Client: The target is the nucleotidyl transferase AbiEii toxin from a Microbacteriaceae type IV toxin-antitoxin system: MTILGADDEGKLRALLDSLGYDLEPSILIGGWATNARVGGEISHDIDLIITEQSLRQRLPERLTEYSENALHSGGKKARGNADGVHVDAYFPHESKLGNKLRLDVAVLTNYVDPNFKVEGWFMLTLDAHIATKIAALIDRHSTEKGKKDARELVALIDKGGDAEKVIEVLIAASDGPKEDVVVYIRTMFELLPKLAGLNQKQRRHYADLAREWSEEARRQTGGFETQHQEPTLPPSPATPPVSGTKARRNGSSRR

The starting binder is a nanobody: QVQLQESGGGLVQPGGSLRLSCAASGRTFRVSIMGWFRQAPGKGREFVASIEPVTGTTDYTDSVKGRFTISRDNAKNTMYLQMNNLKPEDTATYYCARISPYDDPRLVESVDHWGQGTQVTVSS

Predicted structure:
């Protein structure tokens, strides 16, 4: 509903801070969590993970128009409104982030940054937050929100995103085959240059990162024995191993 | 800063029970993986049990499964280890631990903060 001007940004930040204290120790995610780390664009929604059952029971008192809605991924989340701002609340054991690359919220709660807290909000680690933005980008890369996701990912990766840690989170939290993480990492790096508007220097840098992150994804998923493409069609028959080494297998896009 | 203080150790006969407590200060207990490690005389510290902050999912080393129970009370910032059917090989200094993200919770290297330790002695 609401379009916020400069005066309204101050009110929105006051609301965000108030909500953080009211729901402590909940975890802030989404665009405001990005803003907290790297600045830049504000968010028109507040996204959070509820960490305690007592907090979930207080949500209908704190939010107007409260409802709990089924997610496409087969779980549910809460939705409500605070002072004209949409609020989405996710629940461990009941929610996943993303529809294609689906991240188990319960697993994400093991990746809280012990050194980064803003007012009442706890935050995921930088690398776990990056993992959530990858899932968002994969779902909506063809939209304006997807372009924002791409700009956020570039800023977060440039802040210090660590391939090993991000890929660990993706493997731990994803409900699909872990080999699909290789595909999602490749897809992200293919999307970022255009969607985030990278210049030539950045494109060269991100080509190097793409190789680094792909090698790390293969290392964590056992890629020394397997290589695979998109899970759309079976690959052509491969030459049988000569020395008794086994063939690889195909990954899939989701599960 | 974060402080972890264990209590509840003591001398007990084989087959007996003890309950250890770990009082945590600071605001991160409720969102941290917590655990118990122990150190027998002449040995390194070894993993005993861990508990996730939100889900309450637990993990145990094999030698204590079915005998020890880890639990947490987030409202009191306190973690517990209920130890039943104690054996002489359970004799050790027990340490409360806050476990950082990413690394295997069973590894000593994953601990970013230790308590002072409490002695458990099981003797006949």
């Amino acid at each position: 509903m609401t379009i916020l001007g400069a005066d309204d940004e101050g009110k929105l930040r006051a609301l965000l801070d108030s909500l953080g204290y009211d729901l402590e120790p909940s975890i802030l995610i989404g665009g405001w969590a990005t803003n907290a780390r790297v600045g830049g664009e504000i968010s028109h929604d507040i996204d959070l993970i509820i960490t305690e059952q007592s907090l979930r029971q207080r949500l209908p008192e704190r939010l107007t128009e409260y409802s709990e809605n089924a997610l496409h991924s087969g779980g549910k989340k809460a939705r409500g409104n605070a002072d004209g701002v949409h609020v989405d609340a996710y629940f461990p054991h009941e929610s996943k982030l993303g529809n294609k690359l689906r991240l188990d919220v319960a697993v994400l709660t093991n990746y809280v940054d012990p050194n980064f807290k803003v007012e009442g909000w706890f935050m995921l680690t930088l690398d776990a937050h990056i993992a959530t933005k990858i899932a968002a980008l994969i779902d909506r890369h063809s939209t304006e929100k997807g372009k924002k996701d791409a700009r956020e990912l570039v800023a977060l990766i440039d802040k210090g995103g660590d391939a090993e840690k991000v890929i660990e989170v993706l493997i731990a939290a994803s409900d699909g085959p872990k080999e699909d993480v290789v595909v999602y990492i490749r897809t992200m790096f293919e999307l970022l240059p255009k969607l985030a508007g990278l210049n030539q220097k950045q494109r060269r840098h991100y080509a190097d990162l793409a190789r680094e992150w792909s090698e790390e994804a293969r290392r964590q998923t056992g890629g020394f024995e397997t290589q695979h493409q998109e899970p759309t069609l079976p690959p052509s028959p491969a030459t049988p191993p000569v020395s008794g080494t086994k063939a690889r297998r195909n990954g899939s896009s989701r599960r | 800063q974060v402080q972890l203080q264990e209590s509840g150790g003591g001398l007990v006969q084989p087959g007996g029970s003890l309950r250890l407590s770990c009082a945590a200060s600071g605001r991160t207990f409720r969102v941290s993986i917590m655990g118990w490690f122990r150190q027998a005389p002449g040995k390194g510290r070894e993993f005993v049990a861990s508990i996730e902050p939100v889900t309450g999912t637990t993990d145990y080393t094999d030698s204590v499964k079915g005998r020890f129970t880890i639990s947490r009370d987030n409202a009191k910032n306190t973690m517990y280890l209920q130890m039943n059917n104690l054996k002489p090989e359970d004799t050790a200094t027990y340490y409360c631990a806050r476990i950082s993200p990413y690394d295997d919770p069973r590894l000593v290297e994953s601990v970013d903060h230790w308590g002072q330790g409490t002695q458990v002695t099981v003797s006949s």

Where does it sit?

Consultant: The modelled site spans target loops carrying Glu24, Pro25, Glu52, Tyr111, Pro114, Phe122 and Thr125, and helices carrying Asn110, Ala128 and Lys165. Numbering runs sequentially along each chain, without an antibody scheme. All structures and binding effects here are computed, not measured. Each candidate is compared with the template, the best design so far.

Client: What does Val31→Thr + Ile33→Glu do in CDR1?

Consultant: It is predicted to diminish binding sharply. In the template, Val31 rests against the target's Pro25, Val112 and Phe122, and Ile33 against its Asn110. The candidate has no reliable pose. Added polarity may suit this largely nonpolar patch poorly, though neither mutation is isolated.

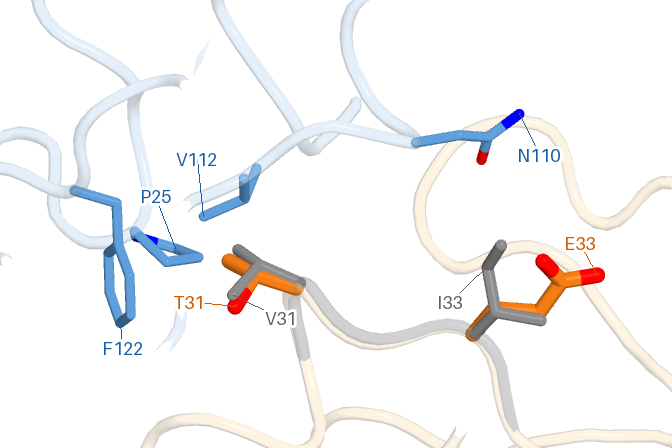
Val31→Thr + Ile33→Glu laid onto the template's pose, with old side chains gray, new ones orange, and target Pro25, Asn110, Val112 and Phe122 blue. The close-ups each come from a single predicted structure, whose polar contacts are dashed; a bond that most other predictions lack is treated as absent in the text.

Client: And Asp103→Tyr + Leu107→Pro in CDR3?

Consultant: This pair is predicted to diminish binding greatly. Neither original residue touches the target steadily, and the candidate cannot be placed with confidence, so contacts offer no explanation. Proline might distort the loop.

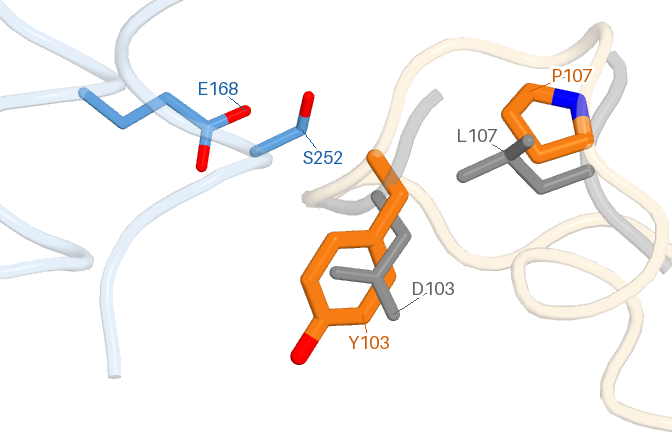
Asp103→Tyr + Leu107→Pro, with target Glu168 and Ser252.

Client: What about Arg27→Lys + Arg30→Leu in CDR1?

Consultant: Binding is predicted to diminish steeply. The binder's Arg27 forms a salt bridge with target Glu24, while its Arg30 forms one with target Glu52 and leans on Pro25. Lysine keeps a positive charge and leucine does not. No dependable pose emerges.

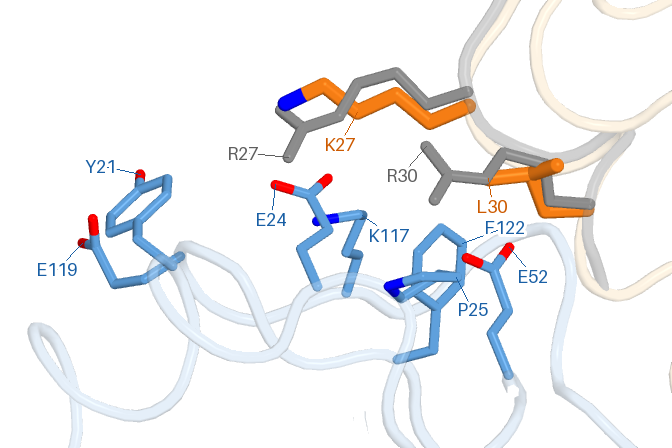
Arg27→Lys + Arg30→Leu laid onto the template's pose, with target Glu24, Pro25, Glu52 and Lys117.

Client: And Arg30→Leu alone?

Consultant: That too is predicted to diminish binding greatly, again leaving the pose uncertain. Replacing Arg30 is enough, probably because leucine cannot pair with target Glu52. The separate effect of Arg27→Lys remains unknown.

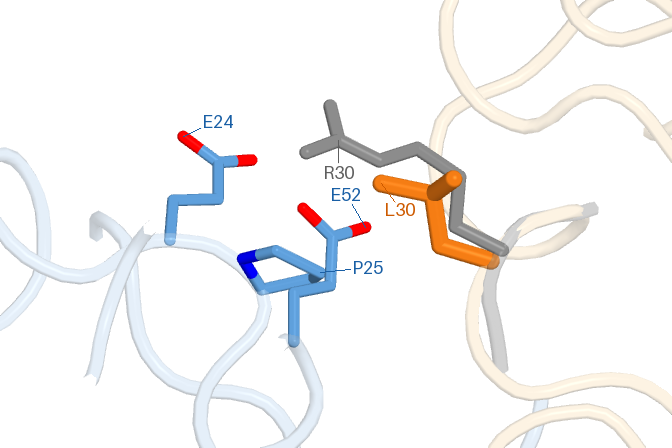
Arg30→Leu laid onto the template's pose, with target Glu24, Pro25 and Glu52.

Client: How does the binder fare with Glu52→Arg + Ser100→Val, in CDR2 and CDR3?

Consultant: The pair is predicted to boost binding, and it becomes the template. The binder's Glu52 hydrogen-bonds to target Asn110, whereas Arg52 lies against it without that bond. Neither serine nor valine at position 100 makes steady contact. Binder Ile33 also loses its contact with target Asn110, and binder Pro101 with target Thr125. These changes do not explain the gain, and neither mutation can take the credit alone.

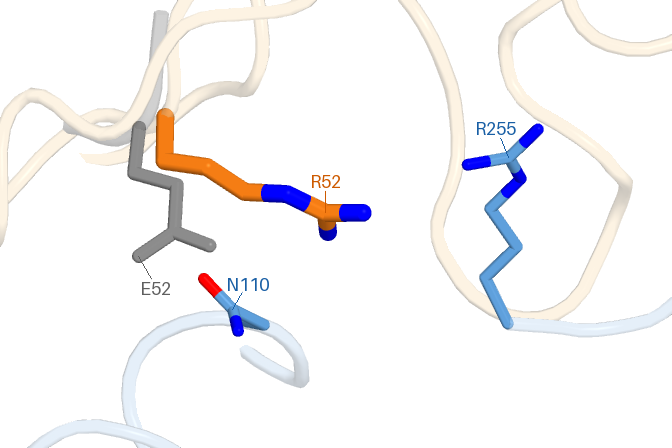
The binder's Glu52→Arg, with target Asn110 and Arg255.

Client: What follows from Tyr102→Glu + Pro105→Glu in CDR3?

Consultant: They are predicted to diminish binding severely. Tyr102 nestles against the target's Tyr111, Thr125, Lys165 and Val169, hydrogen-bonding to Thr125 and the Ala128 backbone. Glutamate there only grazes Lys165, and binder position 105 has no steady contact either way. Losing the tyrosine plausibly outweighs new hydrogen bonds from binder Arg98 and Asp112 to target Asn115, though losing the proline may also matter.

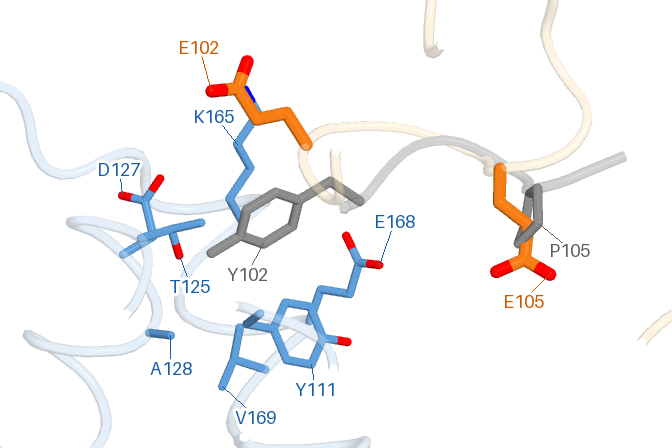
Tyr102→Glu + Pro105→Glu, with target Tyr111, Thr125, Ala128, Lys165 and Val169.

Client: And Pro53→Glu in CDR2?

Consultant: It is predicted to diminish binding by a wide margin. Pro53 only brushes target Thr109 and Asn110, yet the candidate has no trustworthy pose. Proline's rigid backbone may help shape the loop.

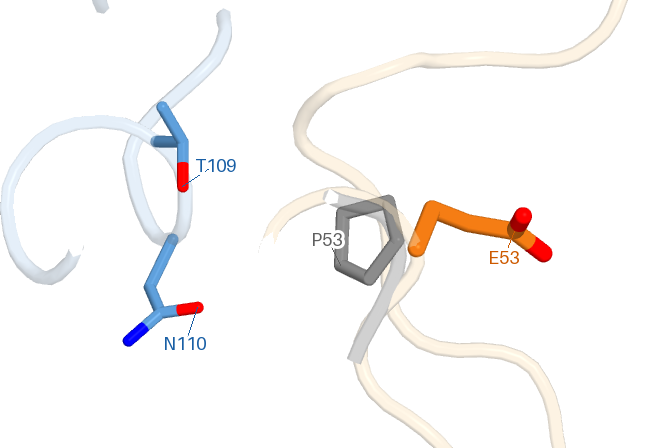
Pro53→Glu laid onto the template's pose, with target Thr109 and Asn110.

Client: What about Pro101→His in CDR3?

Consultant: Binding is predicted to diminish sharply. Pro101 sits against target Tyr111 and Pro114, and with histidine the binder's placement becomes uncertain. The larger, more polar ring may fit poorly, or the loop may need proline's constraint.

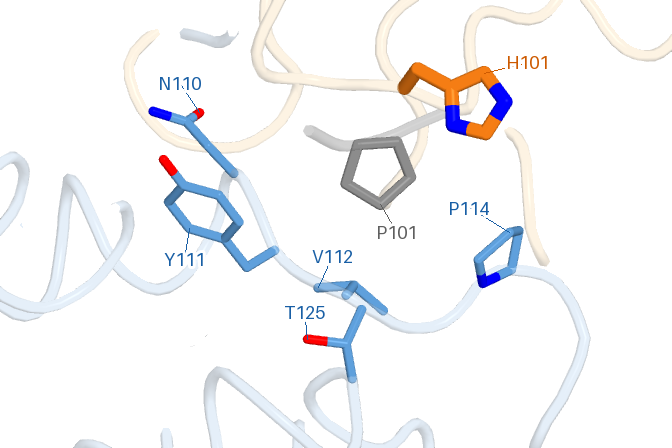
Pro101→His laid onto the template's pose, with target Tyr111, Pro114 and Thr125.

Client: How does Val31→Ile + Asp103→Thr compare?

Consultant: This candidate is predicted to diminish binding. In CDR1, Ile31 keeps valine's contacts with target Val112 and Phe122 but trades Pro25 for Thr51. Position 103 in CDR3 still has no steady partner. The patch may prefer valine's smaller size, but the two effects cannot be separated.

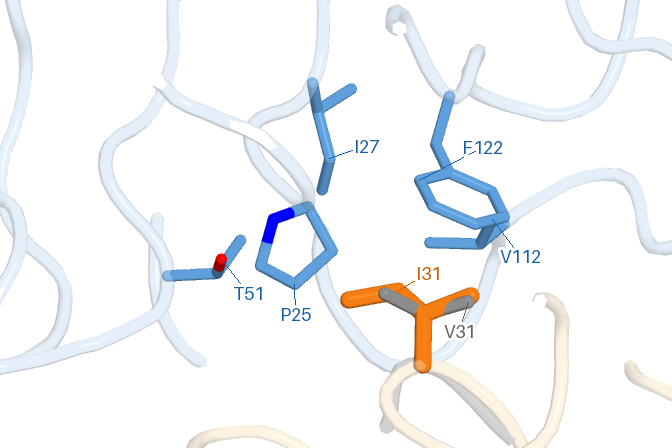
Val31→Ile, with target Pro25, Thr51, Val112 and Phe122.

Client: What does Thr28→Trp do in CDR1?

Consultant: It is predicted to boost binding greatly, and it joins the template. Thr28 packs against target Phe122, while tryptophan only skims Phe122 and Pro114, so direct contact hardly explains the gain. Elsewhere, binder Arg98 now meets target Pro114 and hydrogen-bonds to Asn115. The bulky indole may act indirectly, by changing how the loops settle.

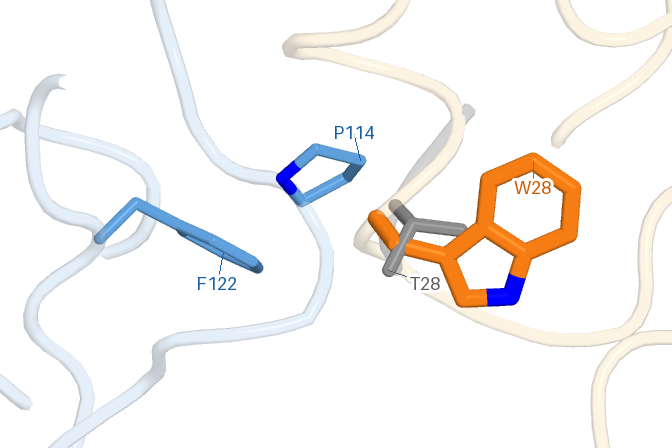
Thr28→Trp, with target Pro114 and Phe122.

Client: And Tyr102→Glu by itself on this template?

Consultant: That is predicted to diminish binding. Glutamate touches target Lys165 but gives up tyrosine's hydrogen bonds and its packing with target Tyr111, Thr125, Glu168 and Val169. An opposite charge beside the lysine apparently cannot replace them.

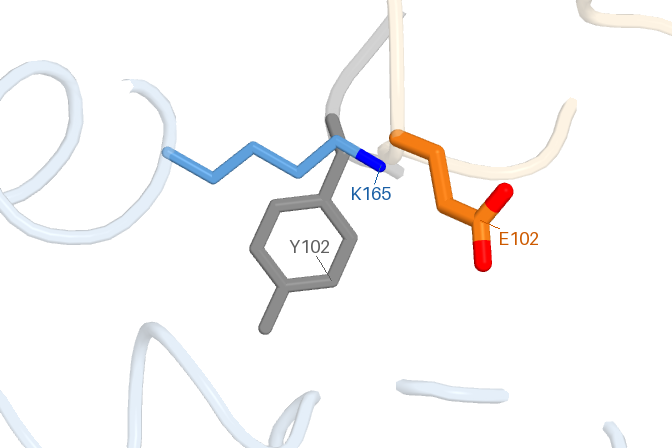
Tyr102→Glu with target Lys165, the old binder laid onto the new pose.

Client: What about Tyr102→Asp?

Consultant: Aspartate is also predicted to diminish binding. The shorter acid scarcely reaches target Lys165 and loses tyrosine's other contacts. As with glutamate, binder Pro101 gains contact with target Thr125 and binder Asp112 bonds to target Asn115, seemingly too little to compensate.

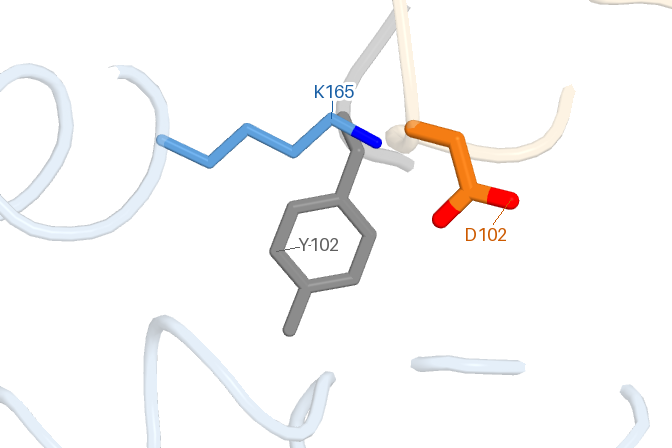
Tyr102→Asp with target Lys165, the old binder laid onto the new pose.

Client: How does Trp28→Phe fare?

Consultant: Binding is predicted to diminish. Phenylalanine packs against target Pro114, Lys117 and Phe122, more direct contact than tryptophan makes. However, binder Arg27 leaves target Glu24 and approaches Lys117, where repulsion between positive charges may offset that packing.

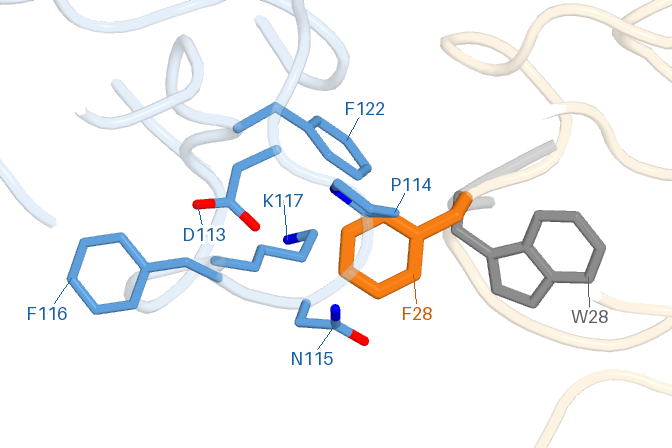
Trp28→Phe, with target Pro114, Lys117 and Phe122.

Client: And Trp28→Thr + Arg52→Pro?

Consultant: Together they are predicted to diminish binding heavily. Thr28 returns to target Phe122, and Pro52 keeps only a trace of arginine's contact with target Asn110. Binder Arg98 loses its hydrogen bond to target Asn115, binder Thr55 leaves target Ala106, and binder Arg27 nears target Lys117. Undoing the favorable tryptophan probably contributes, while proline's share is unknown.

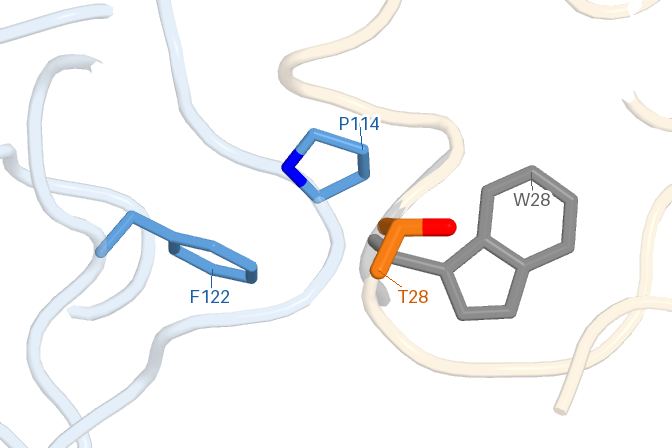
Trp28→Thr, with target Pro114 and Phe122.

Client: What happens with Trp28→Tyr?

Consultant: It is predicted to diminish binding greatly. Tyrosine replaces tryptophan's light touch with packing against target Pro114, Lys117 and Phe122, and the pose shifts. Binder Arg27 again moves from target Glu24 toward Lys117, and binder Arg98 loses target Pro114 and Asn115. Phenylalanine preserves those Arg98 contacts, which may explain its smaller penalty.

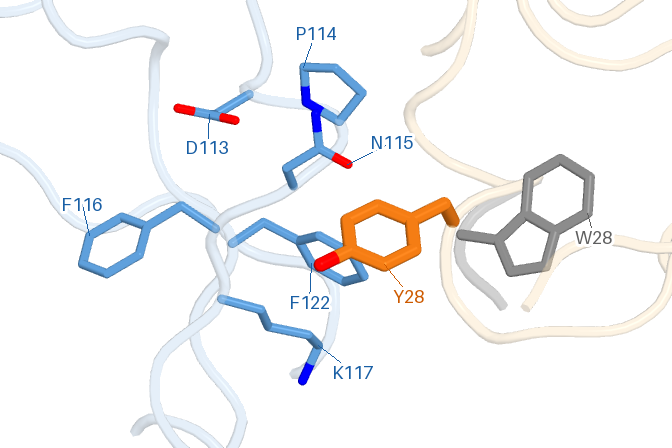
Trp28→Tyr with target Pro114, Asn115, Lys117 and Phe122, the old binder laid onto the new pose.

Client: And Tyr102→Trp?

Consultant: This mutation is predicted to diminish binding. Tryptophan still meets target Thr125 and Lys165, but loses Tyr111, Glu168 and Val169, along with the hydrogen bonds to Thr125 and Ala128. Taken with the acidic replacements, this suggests the site favors tyrosine's particular combination of ring and hydroxyl.

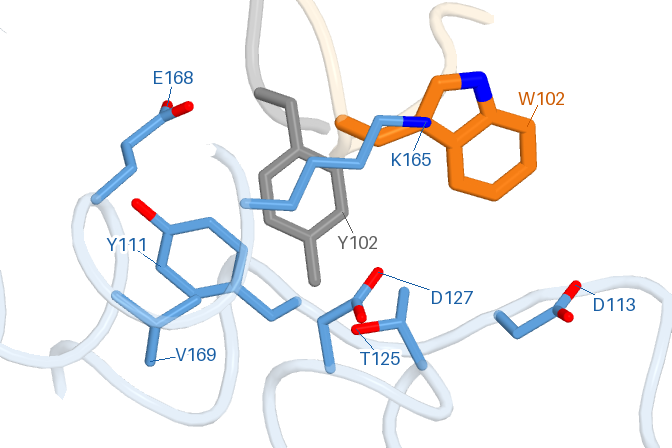
Tyr102→Trp, with target Tyr111, Thr125, Lys165, Glu168 and Val169.

Client: Which design comes out best overall?

Consultant: The one carrying Thr28→Trp + Glu52→Arg + Ser100→Val. These mutations are predicted to boost binding greatly over the start, and the interface is modelled with confidence. Its sequence is: QVQLQESGGGLVQPGGSLRLSCAASGRWFRVSIMGWFRQAPGKGREFVASIRPVTGTTDYTDSVKGRFTISRDNAKNTMYLQMNNLKPEDTATYYCARIVPYDDPRLVESVDHWGQGTQVTVSS

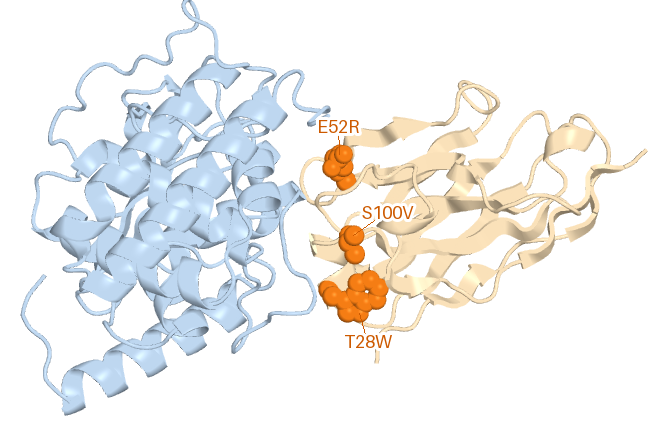
The final complex, with the target pale blue, the binder pale orange and side chains that differ from the start as orange spheres.

Client: So what does this target want from a binder?

Consultant: In CDR1, the predictions favor a positive Arg30 paired with target Glu52, and a small, nonpolar Val31 against target Val112 and Phe122. They prefer tryptophan at binder position 28 to threonine, phenylalanine or tyrosine, even though it touches the target only lightly.

In CDR2, they favor keeping Pro53, and placing Arg52 by target Asn110, although the arginine's gain is seen only together with Val100. Binder Val54 and Thr55 add packing around target Pro92 and His93, but no candidate varies them.

In CDR3, they favor a compact Pro101 against target Tyr111, Arg98 within reach of target Asn115, and Tyr102 supplying both aromatic packing and hydrogen bonds to target Thr125 and the Ala128 backbone.

They argue against removing the binder's Arg30 salt bridge, exchanging Pro53 for glutamate or Pro101 for histidine, and putting an acid or tryptophan at position 102. They also disfavor extra packing at position 28 when it comes with binder Arg27 moving from target Glu24 toward Lys117.